Interviewer: A glutamate on one of the target's helices meets several side chains of the antibody Fv. The target is a RES domain-containing protein from Lactobacillaceae, or possibly one domain of it.

Target sequence: MAKNQQMGTNTSLYKPNEVNEKYHDGEETLFYSSLTKKTAKGVIKKRYEHACLIDFSDSKKLSSAIKDELNSKIIVSYQALKPLQ

Starting Fv: VH: DVQLQESGPSLVKPSQTLSLTCSVTGDSVTSEGWSWIRKFPGNRLEYMGYVGFSGFLSYNPSLKSRISITRDTSKNQYYLDLNSVTTEDTATYYCANGELEYWGQGTLVTVSA VL: DIVLTQSPATLSVTPGNSVSLSCRASQSVGQSLHWYQQKSHESPRLLIKYTDELESGIPSRFRGRGRGTRFRLSINSVETEDFGMYFCQQSDGSPFTFGGGTKLEIK

Predicted starting complex, target first:
């Protein structure tokens, strides 16, 4: 899934802005992606200017099929994140 | 609504390849993952394998040397090939989406000399 | 492979009574445990996904609960259309596996 996994997602190197400053590497968060088709929990592993890399290997409500296909990693925009409840 | 329909032969001879087609309507075959499952006589269900939206393949290790799952995006279909069948491969075969949320109606395949 | 053991194998019930079906996994599957109903000559029908999430269109008399290795499906006030086979399935490990089933039949 390395090619085209995040078509259209901007991975410009991190440059602080009002949105991305709210998040930190290592932080747990909820995320949604059309590739997972479900809101799930993951850990921010790397921040980019407009998106972040999420590791969802420990998510309890995503199947092994999705985890295996995506190698438990996905890049999502900050706008697709929600705080934990 | 997405619908799945299995098609293929109902009788296959031992040592031959069992080939089935799943026709997908209502969505693109590349929009999600797709599975094959079979149900043996006696109500035992076995997950056979998966082709992901990216083309990623995952096969049940018990079938790994014999199974192939492929897609044809122009026909909006995906396929099961199971090589070197024996009578123990007699089962009802189902196609389903990758998370097994919706299934085809199933097709009985009998392997007999 | 993760083995799912369902009990009882057969459950006889009078309509209107409630039942509970068991599924035990050989190792933790987190919450990735799903329940299907299959009636004669039909395809499996998803009832509950991820332990307790009721699938759209499934009556609220169906309820799932559990954690880790122990899961249950409850049917409150069984109706005549509920008779048939019930299977659990896990999606935490590869390959996906199914339980051996519980037959729910009229008493």
């Amino acid at each position: 899934m390395a090619k085209n996994q995040q078509m259209g997602t901007n991975t410009s190197l991190y440059k602080p802005n009002e949105v991305n400053e709210k998040y930190h590497d290592g932080e747990e968060t909820l995320f949604y992606s059309s590739l997972t088709k479900k809101t799930a929990k993951g850990v921010i592993k790397k921040r980019y200017e407009h998106a972040c890399l999420i590791d969802f290997s420990d998510s309890k409500k995503l199947s092994s099929a999705i985890k295996d296909e995506l190698n438990s990693k996905i890049i999502v925009s900050y706008q697709a994140l929600k705080p934990l409840q | 609504d997405v619908q799945l329909q299995e098609s293929g032969p109902s009788l296959v001879k031992p040592s031959q390849t069992l080939s089935l087609t799943c026709s997908v309507t209502g969505d693109s075959v590349t929009s999600e993952g797709w599975s094959w499952i079979r149900k043996f006589p006696g109500n035992r269900l076995e997950y056979m394998g998966y082709v992901g939206f990216s083309g990623f393949l995952s096969y049940n290790p018990s079938l790994k040397s014999r199974i192939s799952i492929t897609r044809d995006t122009s026909k909006n279909q995906y396929y099961l090939d199971l090589n070197s069948v024996t009578t123990e491969d007699t089962a009802t075969y189902y196609c389903a989406n990758g998370e097994l949320e919706y299934w085809g109606q199933g097709t009985l395949v009998t392997v007999s000399a | 492979d993760i083995v799912l053991t369902q009990s009882p194998a057969t459950l006889s019930v009078t309509p209107g009574n409630s039942v509970s079906l068991s599924c035990r996994a050989s190792q933790s599957v987190g919450q990735s445990l799903h329940w299907y109903q299959q009636k004669s000559h039909e395809s499996p029908r998803l009832l509950i996904k991820y332990t307790d999430e009721l699938e759209s269109g499934i009556p609220s008399r169906f309820r799932g609960r559990g954690r880790g290795t122990r899961f249950r499906l409850s049917i409150n006030s069984v109706e005549t259309e509920d008779f048939g086979m019930y299977f659990c399935q896990q999606s935490d490990g590869s390959p996906f596996t199914f339980g051996g089933g519980t037959k729910l039949e009229i008493k």

What surrounds that glutamate?

Designer: That is Glu69, on a helix with Ser64, Ala65, Ile66, Asp68 and Leu70. Loops add Leu35, Lys37, Lys38 and the stretch from Lys60 to Ser63. Target residues have no prefix, H: and L: mark the heavy and light chains, and numbering is sequential along each. Every structure and change in binding here is a prediction, not a measurement.

Interviewer: How does H:Phe53Asn + H:Phe56Arg fare?

Designer: In CDR-H2, H:Phe53 lies against Leu35, Glu69 and Leu70, and H:Phe56 against Asp68 and Glu69. The pair scores far below the start. No reliable pose emerges, perhaps because polar side chains cannot replace the rings' nonpolar cover.

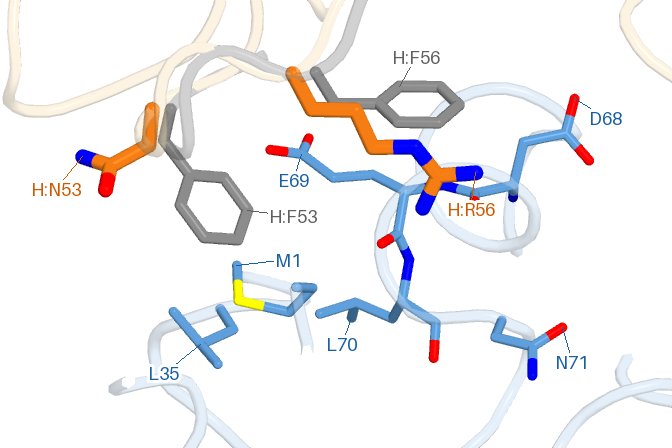
H:Phe53Asn + H:Phe56Arg overlaid on the earlier pose near Leu35, Asp68, Glu69 and Leu70, with old side chains gray, new ones orange and target residues blue. Only one of the repeated predictions is pictured each time, with dashes for its possible hydrogen bonds; a bond that most other predictions lack is treated as absent in the text.

Interviewer: And H:Phe56Pro + L:Tyr50Trp?

Designer: H:Phe56 covers Asp68 and Glu69, while L:Tyr50 in CDR-L2 rests on Lys61 and Leu62 and hydrogen-bonds to the Ser63 backbone. Predicted binding is greatly reduced. Proline reaches only Glu69, tryptophan packs without that hydrogen bond, and L:Asp52 loses its salt bridge to Lys61. Either mutation could be responsible.

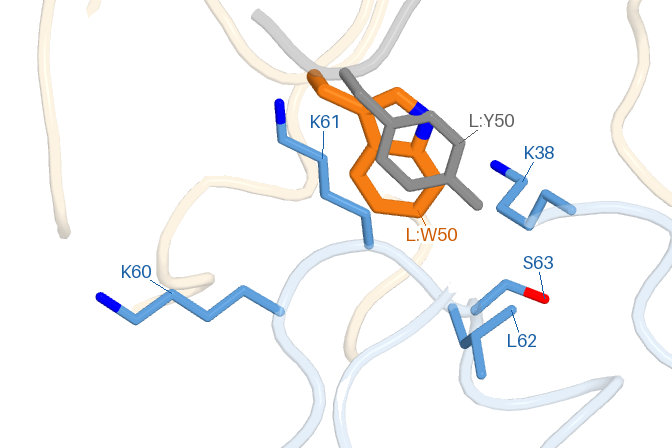
L:Tyr50Trp beside Lys61, Leu62 and Ser63.

Interviewer: What about L:Tyr50Phe + L:Phe96Trp?

Designer: Besides those L:Tyr50 contacts, this involves L:Phe96 in CDR-L3, which sits against Ser63 and Ala65. Predicted binding is essentially unchanged, so the start remains the working design. Both new rings keep the packing. Tryptophan adds a hydrogen bond to Ser64, possibly offsetting those lost from L:Tyr50 to Ser63 and L:Gly93 to Ser64.

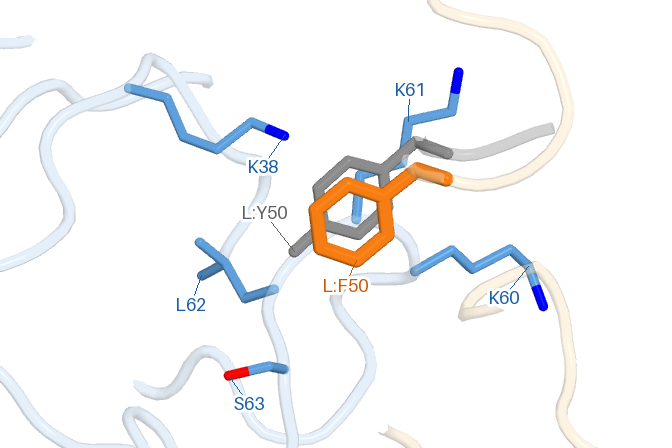
L:Tyr50Phe beside Lys61, Leu62 and Ser63.

Interviewer: What does L:Gln31Tyr + L:Ser91Tyr do?

Designer: L:Gln31 in CDR-L1 grazes Lys60 and Lys61. L:Ser91 touches Ser63 and bonds to Ser64 through the backbone. The pair comes out ahead in the prediction and becomes the working design. L:Tyr31 lies against Lys60, while L:Tyr91 hydrogen-bonds to that lysine's backbone, covers Leu62 and Ser63, and keeps a backbone bond to Ser64.

Elsewhere, H:Glu32 meets Lys37 and H:Glu101 forms a salt bridge with Lys38, though L:Tyr50 and L:Asp52 lose contacts. Tyrosine probably suits this loop because its ring can lie along a lysine's hydrocarbon stem while its hydroxyl finds exposed backbone.

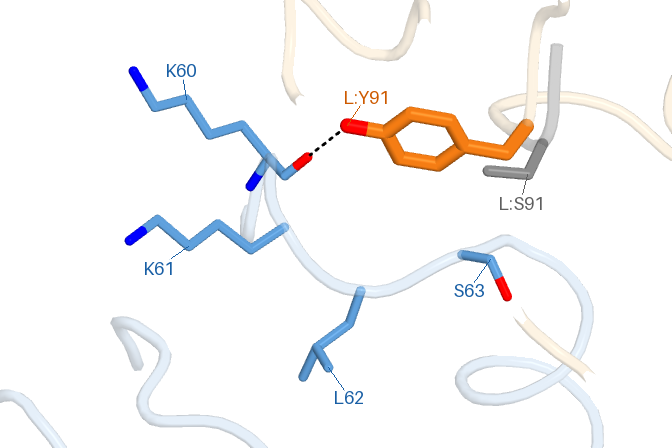
L:Ser91Tyr with Lys60, Leu62 and Ser63.

Interviewer: How about H:Phe53Asn + H:Ser54Thr?

Designer: H:Phe53 contacts Leu35, Glu69 and Leu70, and H:Ser54 hydrogen-bonds to Glu69. This is predicted to be highly deleterious, with no dependable pose. Asparagine seems a poor partner for leucines, though threonine's extra methyl could also interfere.

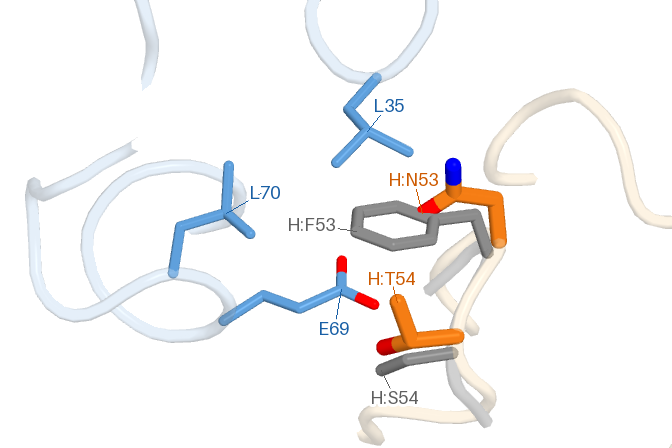
H:Phe53Asn + H:Ser54Thr overlaid on the earlier pose near Leu35, Glu69 and Leu70.

Interviewer: And H:Phe56Trp + L:Tyr91Lys?

Designer: H:Phe56 covers Asp68 and Glu69, and L:Tyr91 spans Lys60, Leu62, Ser63 and Ser64. This scores below the working design. Tryptophan keeps its partners, but lysine lets go of Lys60 and Leu62, and the H:Glu101 bridge to Lys38 disappears. A positive charge may sit poorly beside a lysine-rich loop, although the tryptophan could contribute.

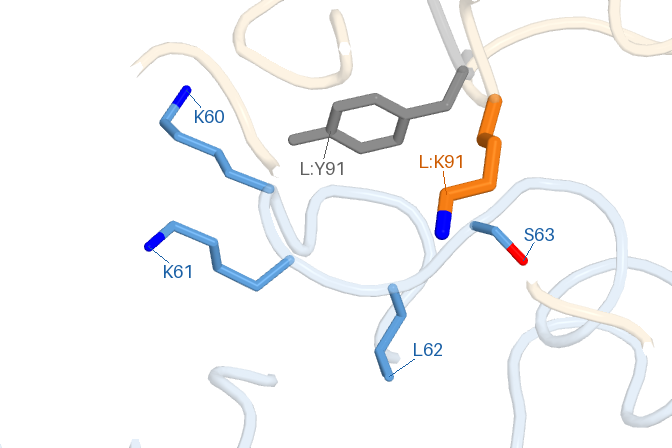
L:Tyr91Lys with Lys60, Leu62 and Ser63.

Interviewer: What happens with H:Glu32Asn + H:Tyr50His?

Designer: H:Glu32 in CDR-H1 touches Lys37, while H:Tyr50 rests on Ala65 and hydrogen-bonds to Glu69. Predicted binding is improved, and both mutations join the working design. Asparagine stays against Lys37, histidine keeps Ala65 without the Glu69 bond, and H:Glu99 regains contact with Ile66. A smaller ring may let the helix settle closer, but the contacts don't clearly explain the gain.

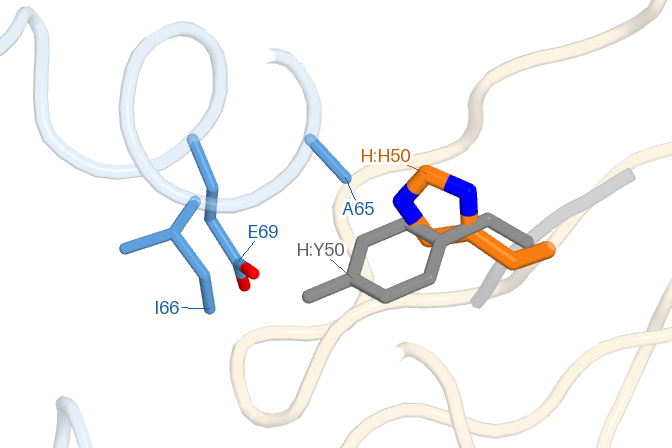
H:Tyr50His near Ala65, Ile66 and Glu69.

Interviewer: Where does H:Ser31Thr + L:Gly93Asp land?

Designer: H:Ser31 and L:Gly93 make backbone hydrogen bonds to Lys37 and Ser64, respectively. The design falls far behind in the prediction. Threonine keeps its bond, but aspartate only brushes Ser64. L:Asp92 picks up a bond there, while Lys38 loses both H:Glu101 and L:Tyr50. Glycine may permit a backbone shape that aspartate disfavors.

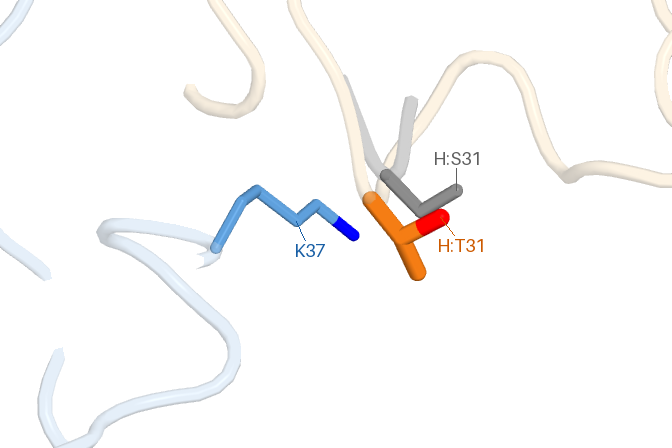
H:Ser31Thr beside Lys37.

Interviewer: What about H:Glu99Ile + L:Ser32Gln?

Designer: H:Glu99 in CDR-H3 hydrogen-bonds to Ser63 and touches Ile66, whereas L:Ser32 hardly reaches Lys60. The pair is predicted to diminish binding sharply, and its placement is uncertain. Isoleucine's side chain cannot hydrogen-bond to Ser63, and the longer glutamine might crowd the loop.

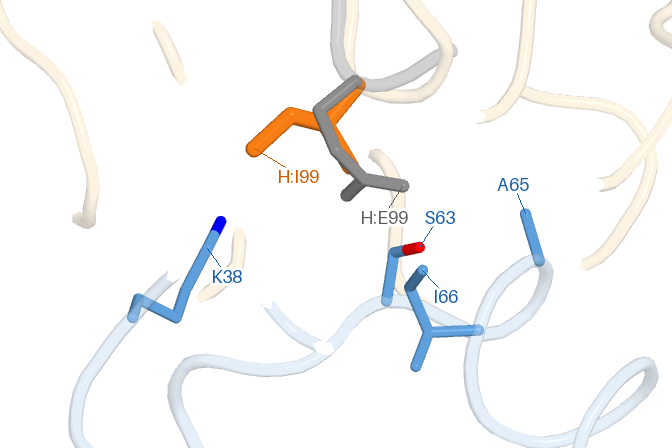
H:Glu99Ile overlaid on the earlier pose near Lys38, Ser63, Ala65 and Ile66.

Interviewer: And H:His50Tyr + L:Asp92Asn?

Designer: H:His50 rests on Ala65, and L:Asp92 in CDR-L3 skims Ser64. This scores far below the working design, without a trustworthy pose. Earlier designs accommodate the tyrosine, so suspicion leans toward the aspartate's loss, though its slight contact offers no explanation.

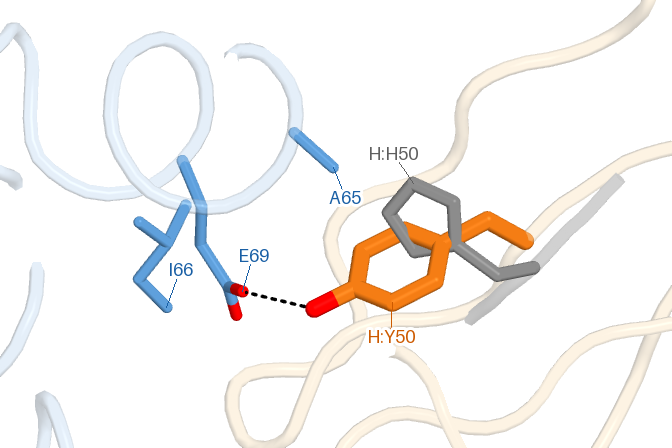
H:His50Tyr near Ala65, Ile66 and Glu69.

Interviewer: How does H:Gly52Ser + L:Asp92Phe compare?

Designer: H:Gly52 in CDR-H2 is just within reach of Glu69, as L:Asp92 is of Ser64. Predicted binding is heavily reduced, and no convincing pose forms. A side chain at H:52 might crowd the helix, or losing the aspartate might unsettle CDR-L3.

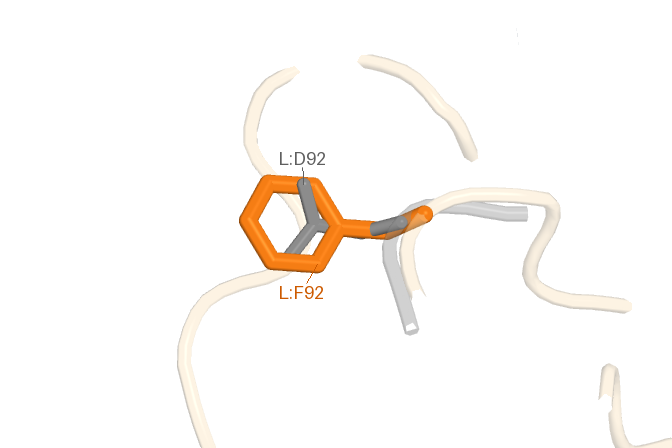
L:Asp92Phe overlaid on the earlier pose, with no target residue close enough to draw.

Interviewer: What of H:Phe53Val + L:Phe96Trp?

Designer: H:Phe53 lies against Leu35, Glu69 and Leu70, and L:Phe96 against Ser63 and Ala65. The prediction puts this far behind. Valine keeps the backbone bond to Glu69 but loses the packing, and H:Asn32 leaves Lys37. Tryptophan makes the same contacts as in the earlier neutral design, so valine is the likelier cause: nonpolar, but apparently too short.

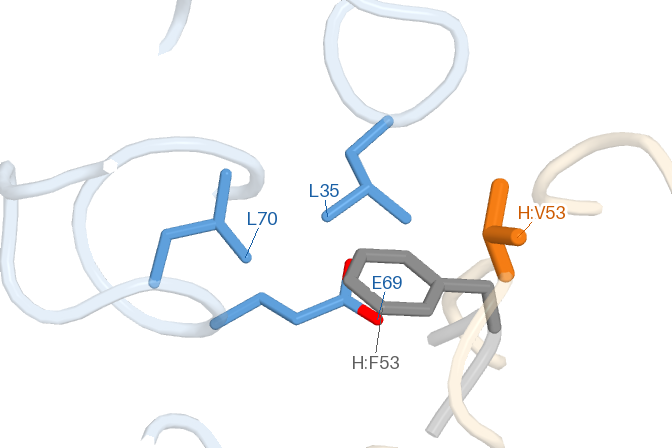
H:Phe53Val near Leu35, Glu69 and Leu70.

Interviewer: And H:Glu101Asp + L:Asp92Arg?

Designer: H:Glu101 in CDR-H3 pairs with Lys38, and L:Asp92 just meets Ser64. The combination is predicted to be strongly deleterious, leaving the pose unresolved. Aspartate may be too short for the salt bridge, and arginine brings positive charge toward a lysine-rich site.

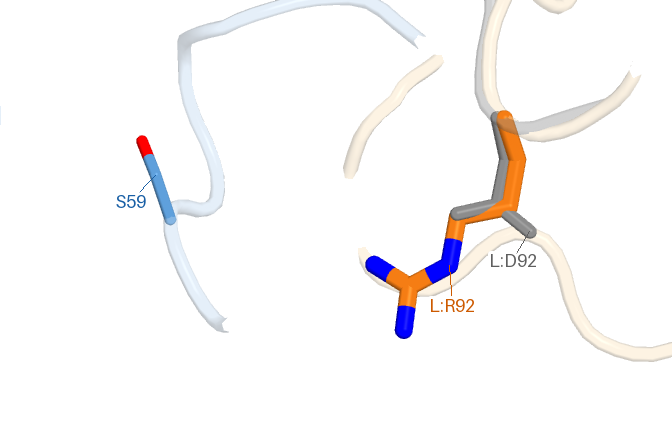
L:Asp92Arg overlaid on the earlier pose near Ser59.

Interviewer: What comes of H:Ser31Asn + L:Asp92Asn?

Designer: H:Ser31 has its backbone bond to Lys37, and L:Asp92 its glancing contact with Ser64. This scores far below the working design, with no reliable pose. A backbone bond could in principle survive the swap, so the lost negative charge is suspect, though neither mutation is isolated.

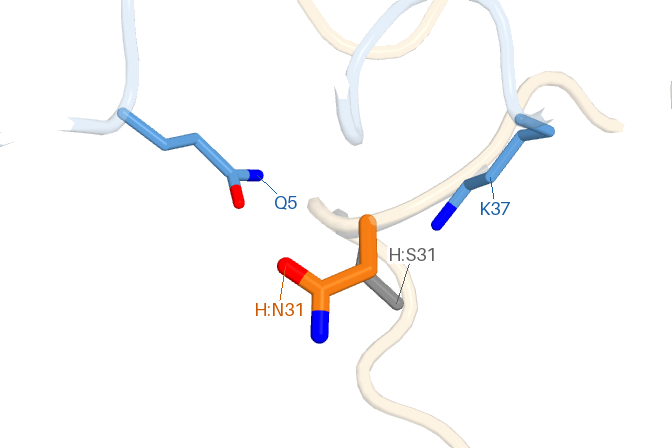
H:Ser31Asn near Gln5 and Lys37.

Interviewer: How about H:Gly52His + L:Ser94Lys?

Designer: H:Gly52 sits close to Glu69, and L:Ser94 in CDR-L3 hydrogen-bonds to Ser64 and Asp68. Predicted binding is much reduced, and the Fv cannot be placed with confidence. Both mutations add bulk beside the helix, where room is probably scarce, even for a lysine whose charge complements Asp68.

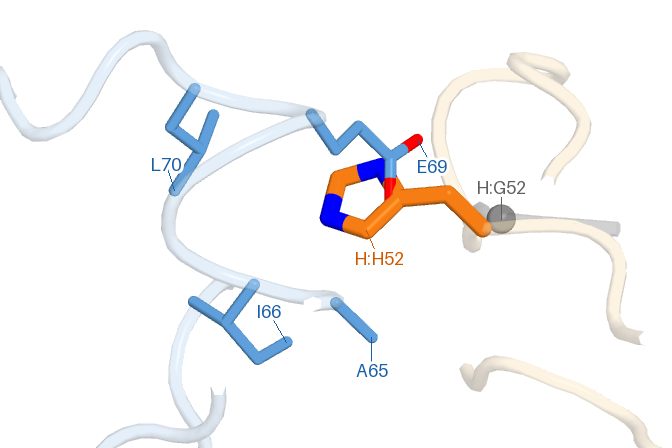
H:Gly52His overlaid on the earlier pose near Ala65, Ile66, Glu69 and Leu70.

Interviewer: And H:Phe56His + L:Asp92His?

Designer: H:Phe56 covers Asp68 and Glu69, while L:Asp92 grazes Ser64. The pair is predicted to diminish binding greatly, and the pose is doubtful. Histidine offers a smaller, more polar ring at H:56, but every design replacing L:Asp92 loses its pose, so the effects cannot be separated.

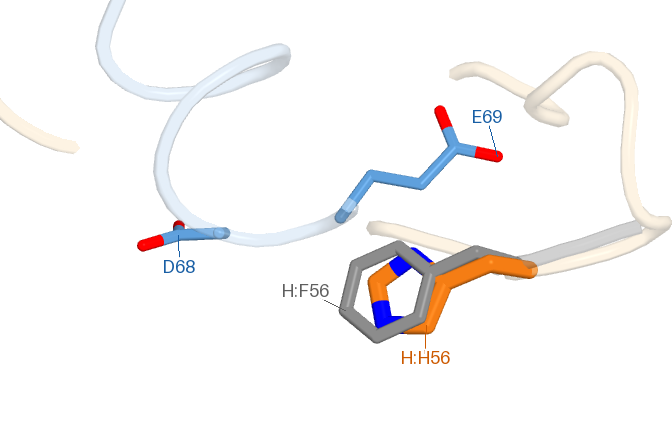
H:Phe56His overlaid on the earlier pose near Asp68 and Glu69.

Interviewer: Which design is best overall?

Designer: The one carrying L:Gln31Tyr + L:Ser91Tyr + H:Glu32Asn + H:Tyr50His. It comes out ahead of the start in the prediction, with a moderately confident interface.

Final Fv: VH: DVQLQESGPSLVKPSQTLSLTCSVTGDSVTSNGWSWIRKFPGNRLEYMGHVGFSGFLSYNPSLKSRISITRDTSKNQYYLDLNSVTTEDTATYYCANGELEYWGQGTLVTVSA VL: DIVLTQSPATLSVTPGNSVSLSCRASQSVGYSLHWYQQKSHESPRLLIKYTDELESGIPSRFRGRGRGTRFRLSINSVETEDFGMYFCQQYDGSPFTFGGGTKLEIK

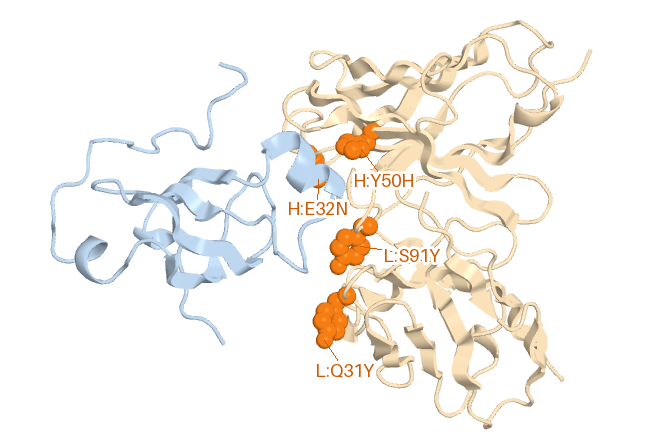
The whole final complex, with the target pale blue, the binder pale orange and side chains that differ from the start as orange spheres.

Interviewer: So what does this target want from a binder?

Designer: Every mutation comes paired, so single positions are judged by inference. Along the helix, the predictions favor phenylalanine at H:53 over Leu35 and Leu70 and at H:56 over Asp68 and Glu69, with an aromatic ring at L:96 against Ala65. Small serines at H:54 and L:94 supply hydrogen bonds. Around Lys60, they favor tyrosines at L:31 and L:91, and they prefer H:Asn32 and H:His50 together. Glutamates at H:99, H:101 and L:53 serve Ser63, Lys38 and Lys61, respectively.

They disfavor small or polar replacements for the CDR-H2 phenylalanines, side chains in place of H:Gly52 or L:Gly93, added positive charge in CDR-L3, and replacing L:Asp92, however little it touches the target.